The target is an HMA domain-containing protein from Candidatus Magasanikbacteria.

Target sequence: MFTKQFRITNIECHSCVGLSTDVLKDLPGVTDVQIDQKTGAASLTSEHEIPWADIHKALEEVGKTSEEIANT

Starting antibody Fv, numbered sequentially along each chain: VH: EVQLVESGGGLVQPGGSLRLSCAASGYTFRWYYIHWVRQAPGKGLEWVGYNEILYDYTNYNEKFKGRFTISSDKSKNTAYLQMNSLRAEDTAVYYCSRGFLSIGFRYWGQGTLVTVSS VL: DIQMTQSPSSLSASVGDRVTITCRASQAIGDKLAWYQQKPGKAPKLLIYSASNLRTGVPSRFSGSGSGTDFTLTISSLQPEDFATYYCQETYSLPLTFGQGTKVEIK

Here is the predicted structure of the unmutated complex.
Amino acid sequence: MFTKQFRITNIECHSCVGLSTDVLKDLPGVTDVQIDQKTGAASLTSEHEIPWADIHKALEEVGKTSEEIANT
Amino acid sequence: EVQLVESGGGLVQPGGSLRLSCAASGYTFRWYYIHWVRQAPGKGLEWVGYNEILYDYTNYNEKFKGRFTISSDKSKNTAYLQMNSLRAEDTAVYYCSRGFLSIGFRYWGQGTLVTVSS
Amino acid sequence: DIQMTQSPSSLSASVGDRVTITCRASQAIGDKLAWYQQKPGKAPKLLIYSASNLRTGVPSRFSGSGSGTDFTLTISSLQPEDFATYYCQETYSLPLTFGQGTKVEIK
């Protein structure tokens, strides 16, 4: 199991969490997504490593900006 | 930058077979679903099915059961729609698209026309 | 299967008019609805996802609203390039289904 840590930098409301969660869970092999609405802090757990670029692009498709957290 | 190009359409007689191709470029093919959607002349849109590329999972509109097969080749970044036992009502433009199940289809090819007639 | 019913099936309007298209789902689908624009001879173009989220690059005169079973696409000031057929699509369950379309003609 692989875990990516990142921050969604434009989370403004609870519906933003749901939208981001939905798109990330549509990525193949993703088993869990956690997003803190207050801070935008997020984690993604998957069966295989998903490159940061693909996570970032998936979020961009729903209008979300993001940044990778360094130790992931 | 993301591009999808369908090919393989043409004229085929009832009962015949045809394989459509969807060549994908500009993104990492294995991370996304490829959907097939068709549109009969003068009619609306109809979802045919999808291929989840990484694990090669497929799902079909039950209307097409046993006649259509969706597949892909990761080494060629290409998805396929194999159509068998074709009928006149299968006459349509066939599109491939890339999208997320939960938010819809952001990228579409230009479509390929399949005409089934005697 | 979810049935998506659009109304009207067609309409004519002048440049500058406010245009409203409705879409009704046969069961509640939350906000899982997309809107597409399709011009003759072209593939559909995604306008709106999750009922009200405008795709980047789509003009702000387009907006979507609704949840549950009743959804609306609004064009606040119709432009000549908005001549097209518009489709709703539910993104709630398989099989994915589309409305029958609404043709918008410019007078």
């Amino acid at each position: 199991m692989f875990t990516k840590q990142f921050r969604i930098t434009n989370i403004e409301c609870h519906s933003c969490v749901g939208l981001s969660t939905d798109v990330l869970k549509d990525l193949p092999g993703v088993t869990d997504v956690q997003i803190d609405q207050k801070t935008g802090a997020a984690s993604l757990t998957s069966e295989h490593e998903i490159p940061w670029a693909d996570i970032h692009k998936a979020l961009e498709e729903v209008g979300k900006t993001s940044e990778e957290i360094a130790n992931t | 930058e993301v591009q999808l190009v369908e090919s393989g359409g043409g004229l085929v007689q009832p009962g015949g077979s045809l394989r459509l191709s969807c060549a994908a470029s500009g993104y990492t093919f294995r991370w996304y679903y490829i959907h097939w959607v068709r549109q009969a002349p003068g009619k609306g849109l109809e979802w045919v099915g999808y291929n989840e590329i990484l694990y090669d999972y497929t799902n079909y509109n039950e209307k097409f059961k046993g006649r259509f097969t969706i597949s892909s080749d990761k080494s060629k970044n290409t998805a396929y729609l194999q159509m068998n036992s074709l009928r006149a009502e299968d006459t349509a433009v066939y599109y491939c698209s890339r999208g997320f199940l939960s938010i819809g289809f952001r990228y579409w090819g230009q479509g390929t026309l399949v005409t089934v007639s005697s | 299967d979810i049935q998506m019913t659009q109304s009207p099936s067609s309409l004519s309007a002048s440049v500058g008019d406010r245009v409203t298209i409705t879409c009704r789902a046969s069961q509640a689908i939350g906000d899982k609805l997309a809107w597409y624009q399709q011009k003759p001879g072209k593939a559909p173009k995604l306008l709106i996802y999750s009922a009200s989220n405008l795709r980047t690059g789509v003009p702000s005169r387009f907006s979507g609203s609704g949840s549950g079973t009743d959804f609306t696409l609004t064009i606040s000031s119709l432009q000549p390039e908005d001549f097209a057929t518009y489709y709703c699509q539910e993104t709630y369950s398989l099989p994915l289904t589309f409305g029958q379309g609404t043709k918008v003609e410019i007078k």

All structures and outcomes here are computed predictions, and none has been checked by experiment.

Problem: What happens when heavy-chain Ile103His is made in CDR-H3?

Solution: The variant is predicted to bind more weakly, so the starting design remains the parent, the best design so far. Isoleucine rests against target Val62 on a helix, whereas the histidine variant cannot be placed reliably. A polar ring probably suits this hydrophobic spot poorly.

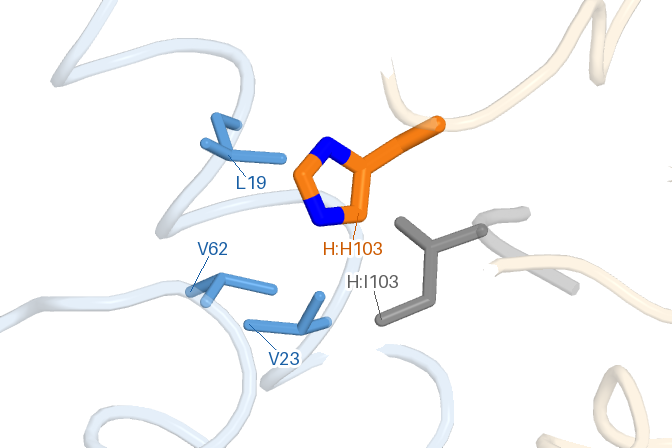
Heavy-chain Ile103His, with the old side chain gray, the new one orange, and target Leu19, Val23 and Val62 blue. Dashes in these pictures mark polar contacts in a single prediction; some don't hold up in repeat predictions, and the text doesn't count them.

Problem: How does heavy-chain Trp31Ser, in CDR-H1, fare?

Solution: It is predicted to be tolerated, without advantage, and is not kept. Tryptophan lies against target His48, Ile50, Pro51 and Asp54 and hydrogen-bonds to Asp54; serine retains only that bond. Heavy-chain Tyr55 also loses target Pro28, but new contacts from heavy-chain Tyr32 and Tyr33 may compensate.

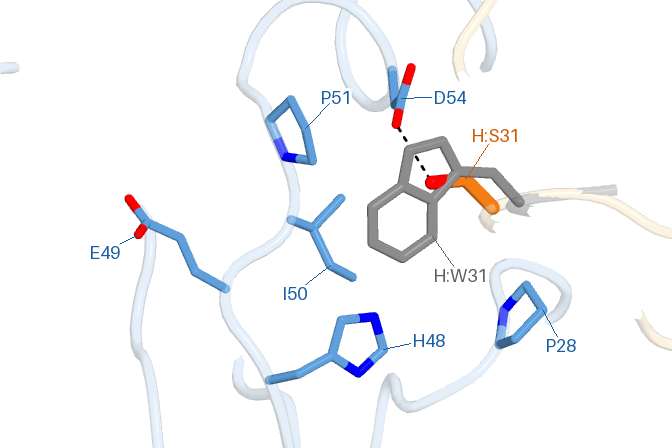
Heavy-chain Trp31Ser beside target His48, Ile50, Pro51 and Asp54.

Problem: What does heavy-chain Leu54Pro do in CDR-H2?

Solution: It brings a predicted loss, and the parent stands. Leucine touches the target loop residues Pro28 and His48, while the proline variant has no dependable modelled position. Proline restricts the backbone and may distort the binder's loop.

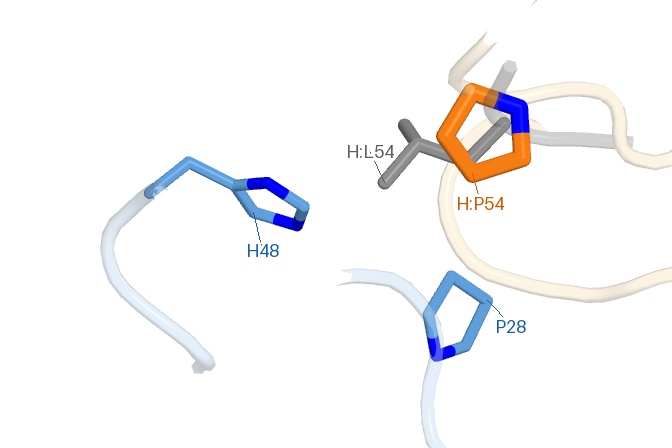
Heavy-chain Leu54Pro with target Pro28 and His48.

Problem: What follows from trimming one carbon with heavy-chain Ile103Val?

Solution: Predicted binding is essentially unchanged, so isoleucine stays. Valine keeps the contact with target Val62 and also meets Val23. In this parent, either branched hydrophobic side chain seems adequate.

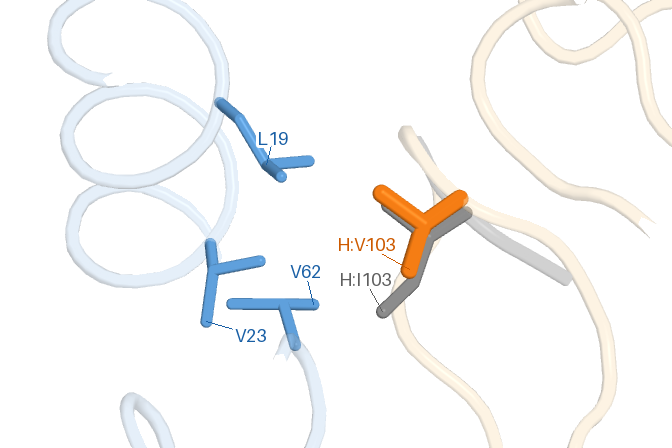
Heavy-chain Ile103Val among target Leu19, Val23 and Val62.

Problem: How do heavy-chain Trp31Leu and Ser102Arg perform together?

Solution: The pair gives a predicted gain and becomes the parent. Of tryptophan's partners, leucine keeps only target Asp54, without the hydrogen bond. In CDR-H3, arginine preserves the backbone hydrogen bond to target Asp26, replaces serine's side-chain bond with a salt bridge, and lies against Asp22. A positive charge plausibly suits this acidic helix, although the trial cannot assign credit to either edit.

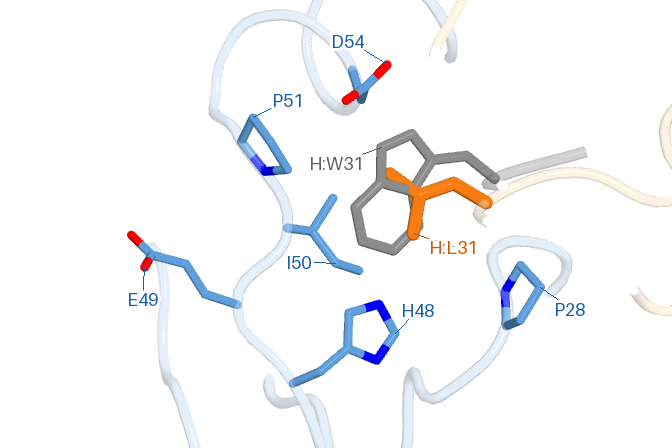
Heavy-chain Trp31Leu near target His48, Ile50, Pro51 and Asp54.

Problem: What does heavy-chain Ile103Val do in this new parent?

Solution: Here it is predicted to be damaging and is dropped. Isoleucine sits against target Val62, but valine only grazes Leu19, Asp22 and Val62. The neighbouring heavy-chain Arg102 may shift the loop so that reach matters more. An edit's effect can depend on its parent.

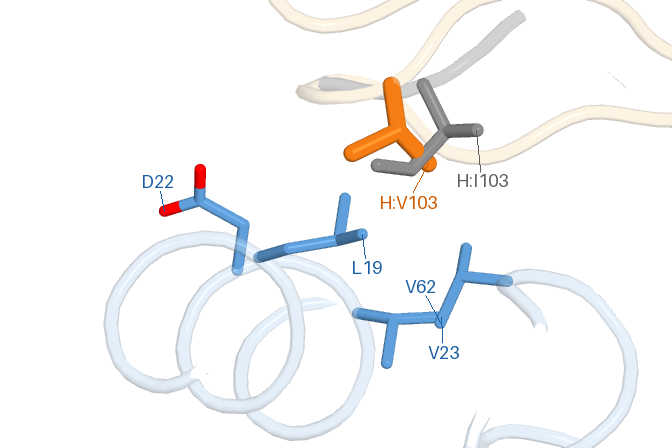
Heavy-chain Ile103Val with target Leu19, Asp22, Val23 and Val62.

Problem: What is the effect of heavy-chain Thr28Leu in CDR-H1?

Solution: Weaker binding is predicted, and threonine is retained. Its hydroxyl hydrogen-bonds to target Asp54, which the nonpolar leucine merely brushes. Heavy-chain Arg106 also loses its bond to the backbone of target Glu61. The missing polar contacts probably account for the loss.

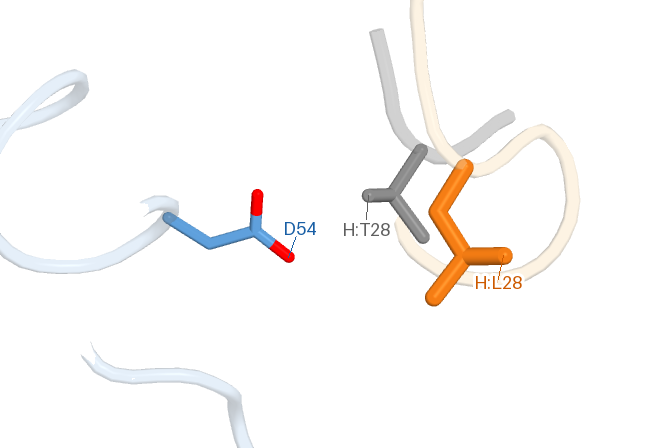
Heavy-chain Thr28Leu next to target Asp54.

Problem: How does the design respond to light-chain Ser50Leu in CDR-L2?

Solution: The predicted loss is large, and the edit is discarded. Serine makes only glancing contact with target Leu19, and the leucine variant yields no trustworthy arrangement. Crowding by the larger side chain is possible, but the contacts do not establish a cause.

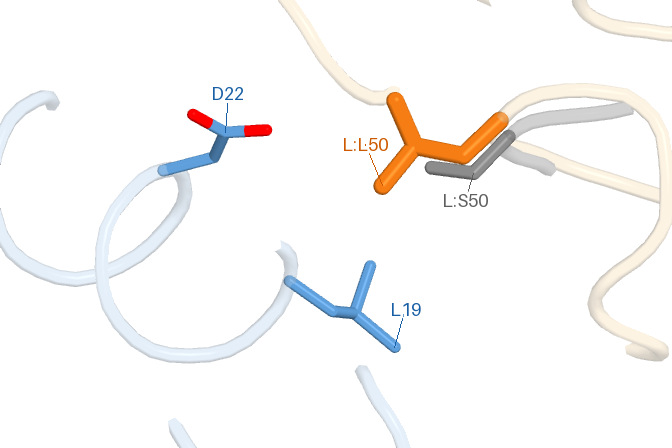
Light-chain Ser50Leu, laid onto the parent's pose, with target Leu19 and Asp22.

Problem: What comes of placing an aromatic ring in CDR-H1 with heavy-chain Leu31Tyr?

Solution: This variant is predicted to bind more weakly, so leucine stays. Tyrosine keeps the contact with target Asp54, adds His48 and Pro51, and hydrogen-bonds to the Glu49 backbone. Heavy-chain Tyr32 also gains a bond to the target's Asp54 backbone. These added contacts leave the loss unexplained.

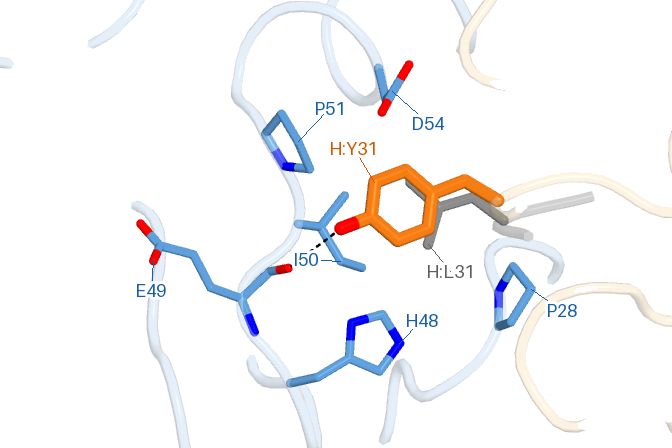
Heavy-chain Leu31Tyr beside target His48, Glu49, Pro51 and Asp54.

Problem: How does heavy-chain Leu54Tyr compare with the parent?

Solution: It is predicted to be advantageous and is carried forward. Both side chains touch target Pro28 and His48, so the partners alone do not explain the gain. Aromatic rings often stack well against proline and histidine, which may give tyrosine the better fit.

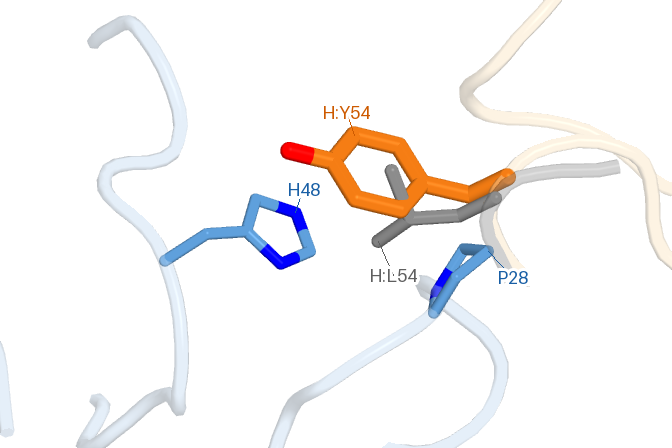
Heavy-chain Leu54Tyr with target Pro28 and His48.

Problem: What happens with heavy-chain Arg106Phe in CDR-H3?

Solution: Tighter binding is predicted, making this the parent. Arginine lies against target Glu61 and bonds to its backbone, whereas phenylalanine only skims Glu61 and Val62. However, heavy-chain Tyr107 now contacts and hydrogen-bonds to target Glu61, and heavy-chain Ile103 trades target Val62 for Asp22. The benefit may therefore come indirectly, from the loop resettling.

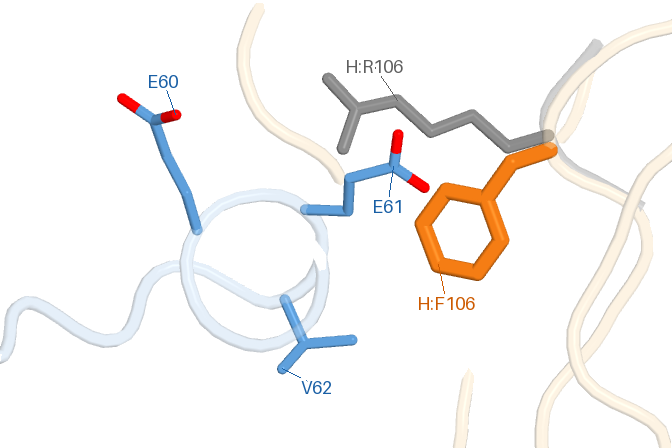
Heavy-chain Arg106Phe near target Glu60, Glu61 and Val62.

Problem: What results from combining heavy-chain Tyr55Leu and Tyr107Ala?

Solution: The combination is predicted to be damaging, and both tyrosines remain. Heavy-chain Tyr55 covers target Pro28, Gly29 and His48 and hydrogen-bonds to Glu47, while leucine scarcely reaches Glu47. Alanine gives up the packing and hydrogen bond at target Glu61. Each edit removes a ring and a hydroxyl, and either or both could be responsible.

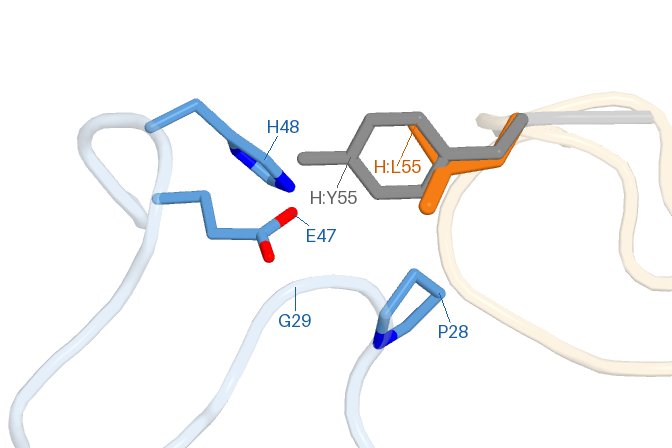
Heavy-chain Tyr55Leu with target Pro28, Gly29, Glu47 and His48.

Problem: How do heavy-chain Tyr33Phe and Arg102Phe fare as a pair?

Solution: They are predicted to bind far more weakly, and neither is kept. In the parent, the tyrosine only brushes target Asp26, while the arginine forms a salt bridge there and touches Asp22. The variant cannot be positioned with confidence. Losing the charge pair is a plausible cause, but the edits are not separated.

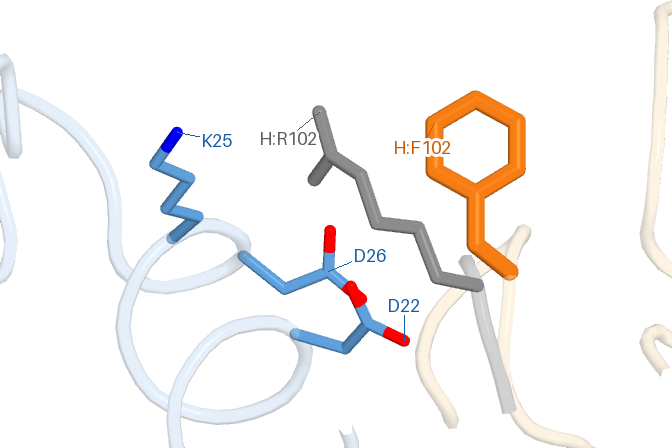
Heavy-chain Arg102Phe, laid onto the parent's pose, with target Asp22, Lys25 and Asp26.

Problem: What does a positive charge do at heavy-chain Tyr54Arg?

Solution: It causes a large predicted loss, so tyrosine stays. Arginine still touches target Pro28 and His48 and adds a hydrogen bond to His48. Elsewhere, though, heavy-chain Phe100 and Tyr107 lose their hold on target Glu61, suggesting that this CDR-H2 edit disturbs how CDR-H3 sits.

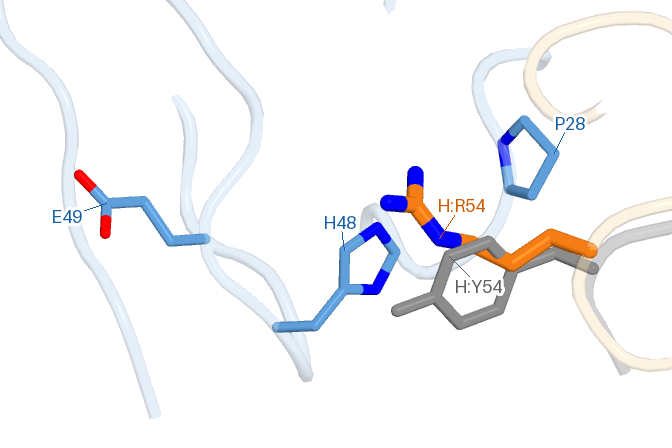
Heavy-chain Tyr54Arg beside target Pro28, His48 and Glu49.

Problem: What is the outcome of light-chain Lys32Arg in CDR-L1?

Solution: The edit is predicted to be neutral and is not adopted. Both side chains form a salt bridge with target Asp22, so either positive group appears to serve.

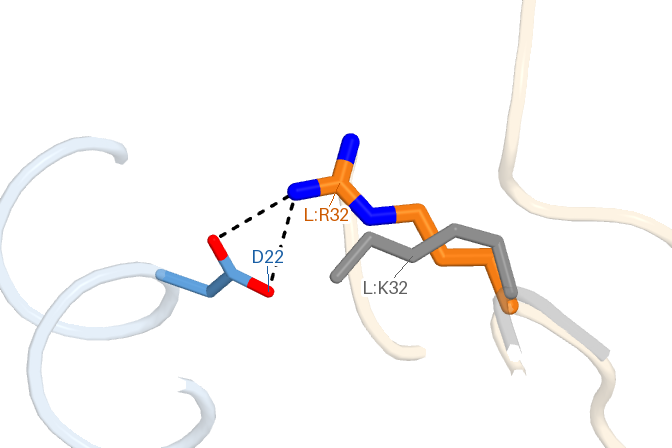
Light-chain Lys32Arg next to target Asp22.

Problem: How does heavy-chain Thr28Asn affect the design?

Solution: It is predicted to be tolerated, with no clear gain, and the parent is unchanged. Asparagine preserves the hydrogen bond to target Asp54, and heavy-chain Phe106 settles against target Glu61. Together with the leucine trial at this position, this suggests that a hydrogen-bond donor is what matters.

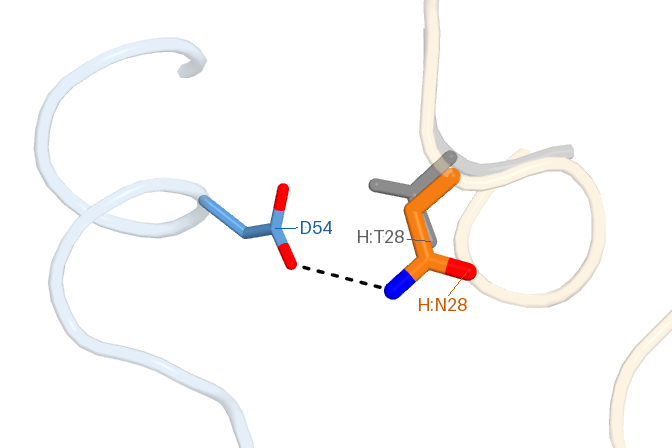
Heavy-chain Thr28Asn with target Asp54.

Problem: What happens with heavy-chain Tyr33Lys in CDR-H1?

Solution: The variant is predicted to bind far more tightly and is kept. Where tyrosine hardly meets target Asp26, lysine forms a salt bridge with it and hydrogen-bonds to its backbone. Heavy-chain Leu31 and Ile103 gain target Pro28 and Val62, respectively, while heavy-chain Glu52 leaves Pro28. Heavy-chain Arg102 loses its packing and backbone bond at target Asp26, so lysine seems to take over as a better-placed partner.

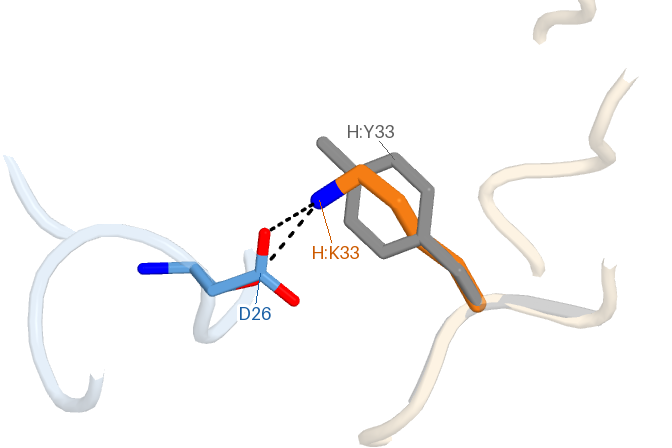
Heavy-chain Tyr33Lys next to target Asp26.

The best design overall carries heavy-chain Trp31Leu, Tyr33Lys, Leu54Tyr, Ser102Arg and Arg106Phe, with the light chain unchanged. Its interface is modelled confidently, and its predicted gain over the start is large.

Final sequence: VH: EVQLVESGGGLVQPGGSLRLSCAASGYTFRLYKIHWVRQAPGKGLEWVGYNEIYYDYTNYNEKFKGRFTISSDKSKNTAYLQMNSLRAEDTAVYYCSRGFLRIGFFYWGQGTLVTVSS VL: DIQMTQSPSSLSASVGDRVTITCRASQAIGDKLAWYQQKPGKAPKLLIYSASNLRTGVPSRFSGSGSGTDFTLTISSLQPEDFATYYCQETYSLPLTFGQGTKVEIK

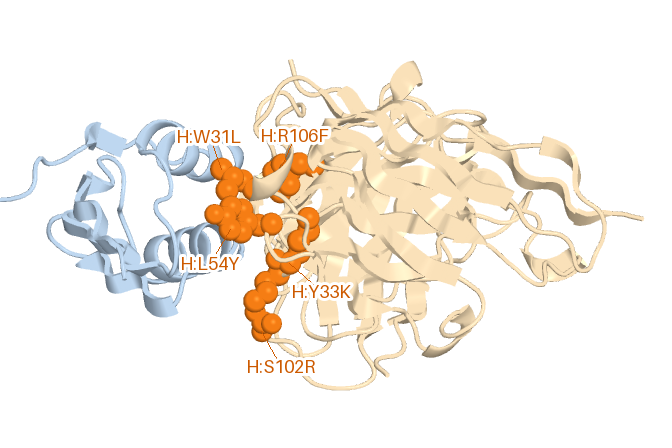
The final complex, with the target pale blue, the binder pale orange and the changed side chains as orange spheres.

The predictions favor well-placed positive charges and hydrogen-bond donors facing the target's acidic helices. Target Asp26 pairs with heavy-chain Lys33 and the backbone of heavy-chain Leu101. Target Asp22 takes lysine or arginine at light-chain position 32, with heavy-chain Arg102 alongside. Target Glu61 meets heavy-chain Arg98 and Tyr107, and target Asp54 suits a small donor at heavy-chain position 28.

They also favor hydrophobic cover from heavy-chain Phe100 and Ile103 and light-chain Tyr49 across target Leu19, Val23, Ala58 and Val62. The target loops bearing Pro28 and His48 are best served by tyrosines at heavy-chain positions 54 and 55.

In the heavy chain, the predictions argue against proline or arginine at 54, histidine or valine at 103, leucine at 28 and tyrosine at 31; in the light chain, against leucine at 50. Extra contacts alone do not assure a predicted gain, so each edit is best judged across the whole interface of its parent.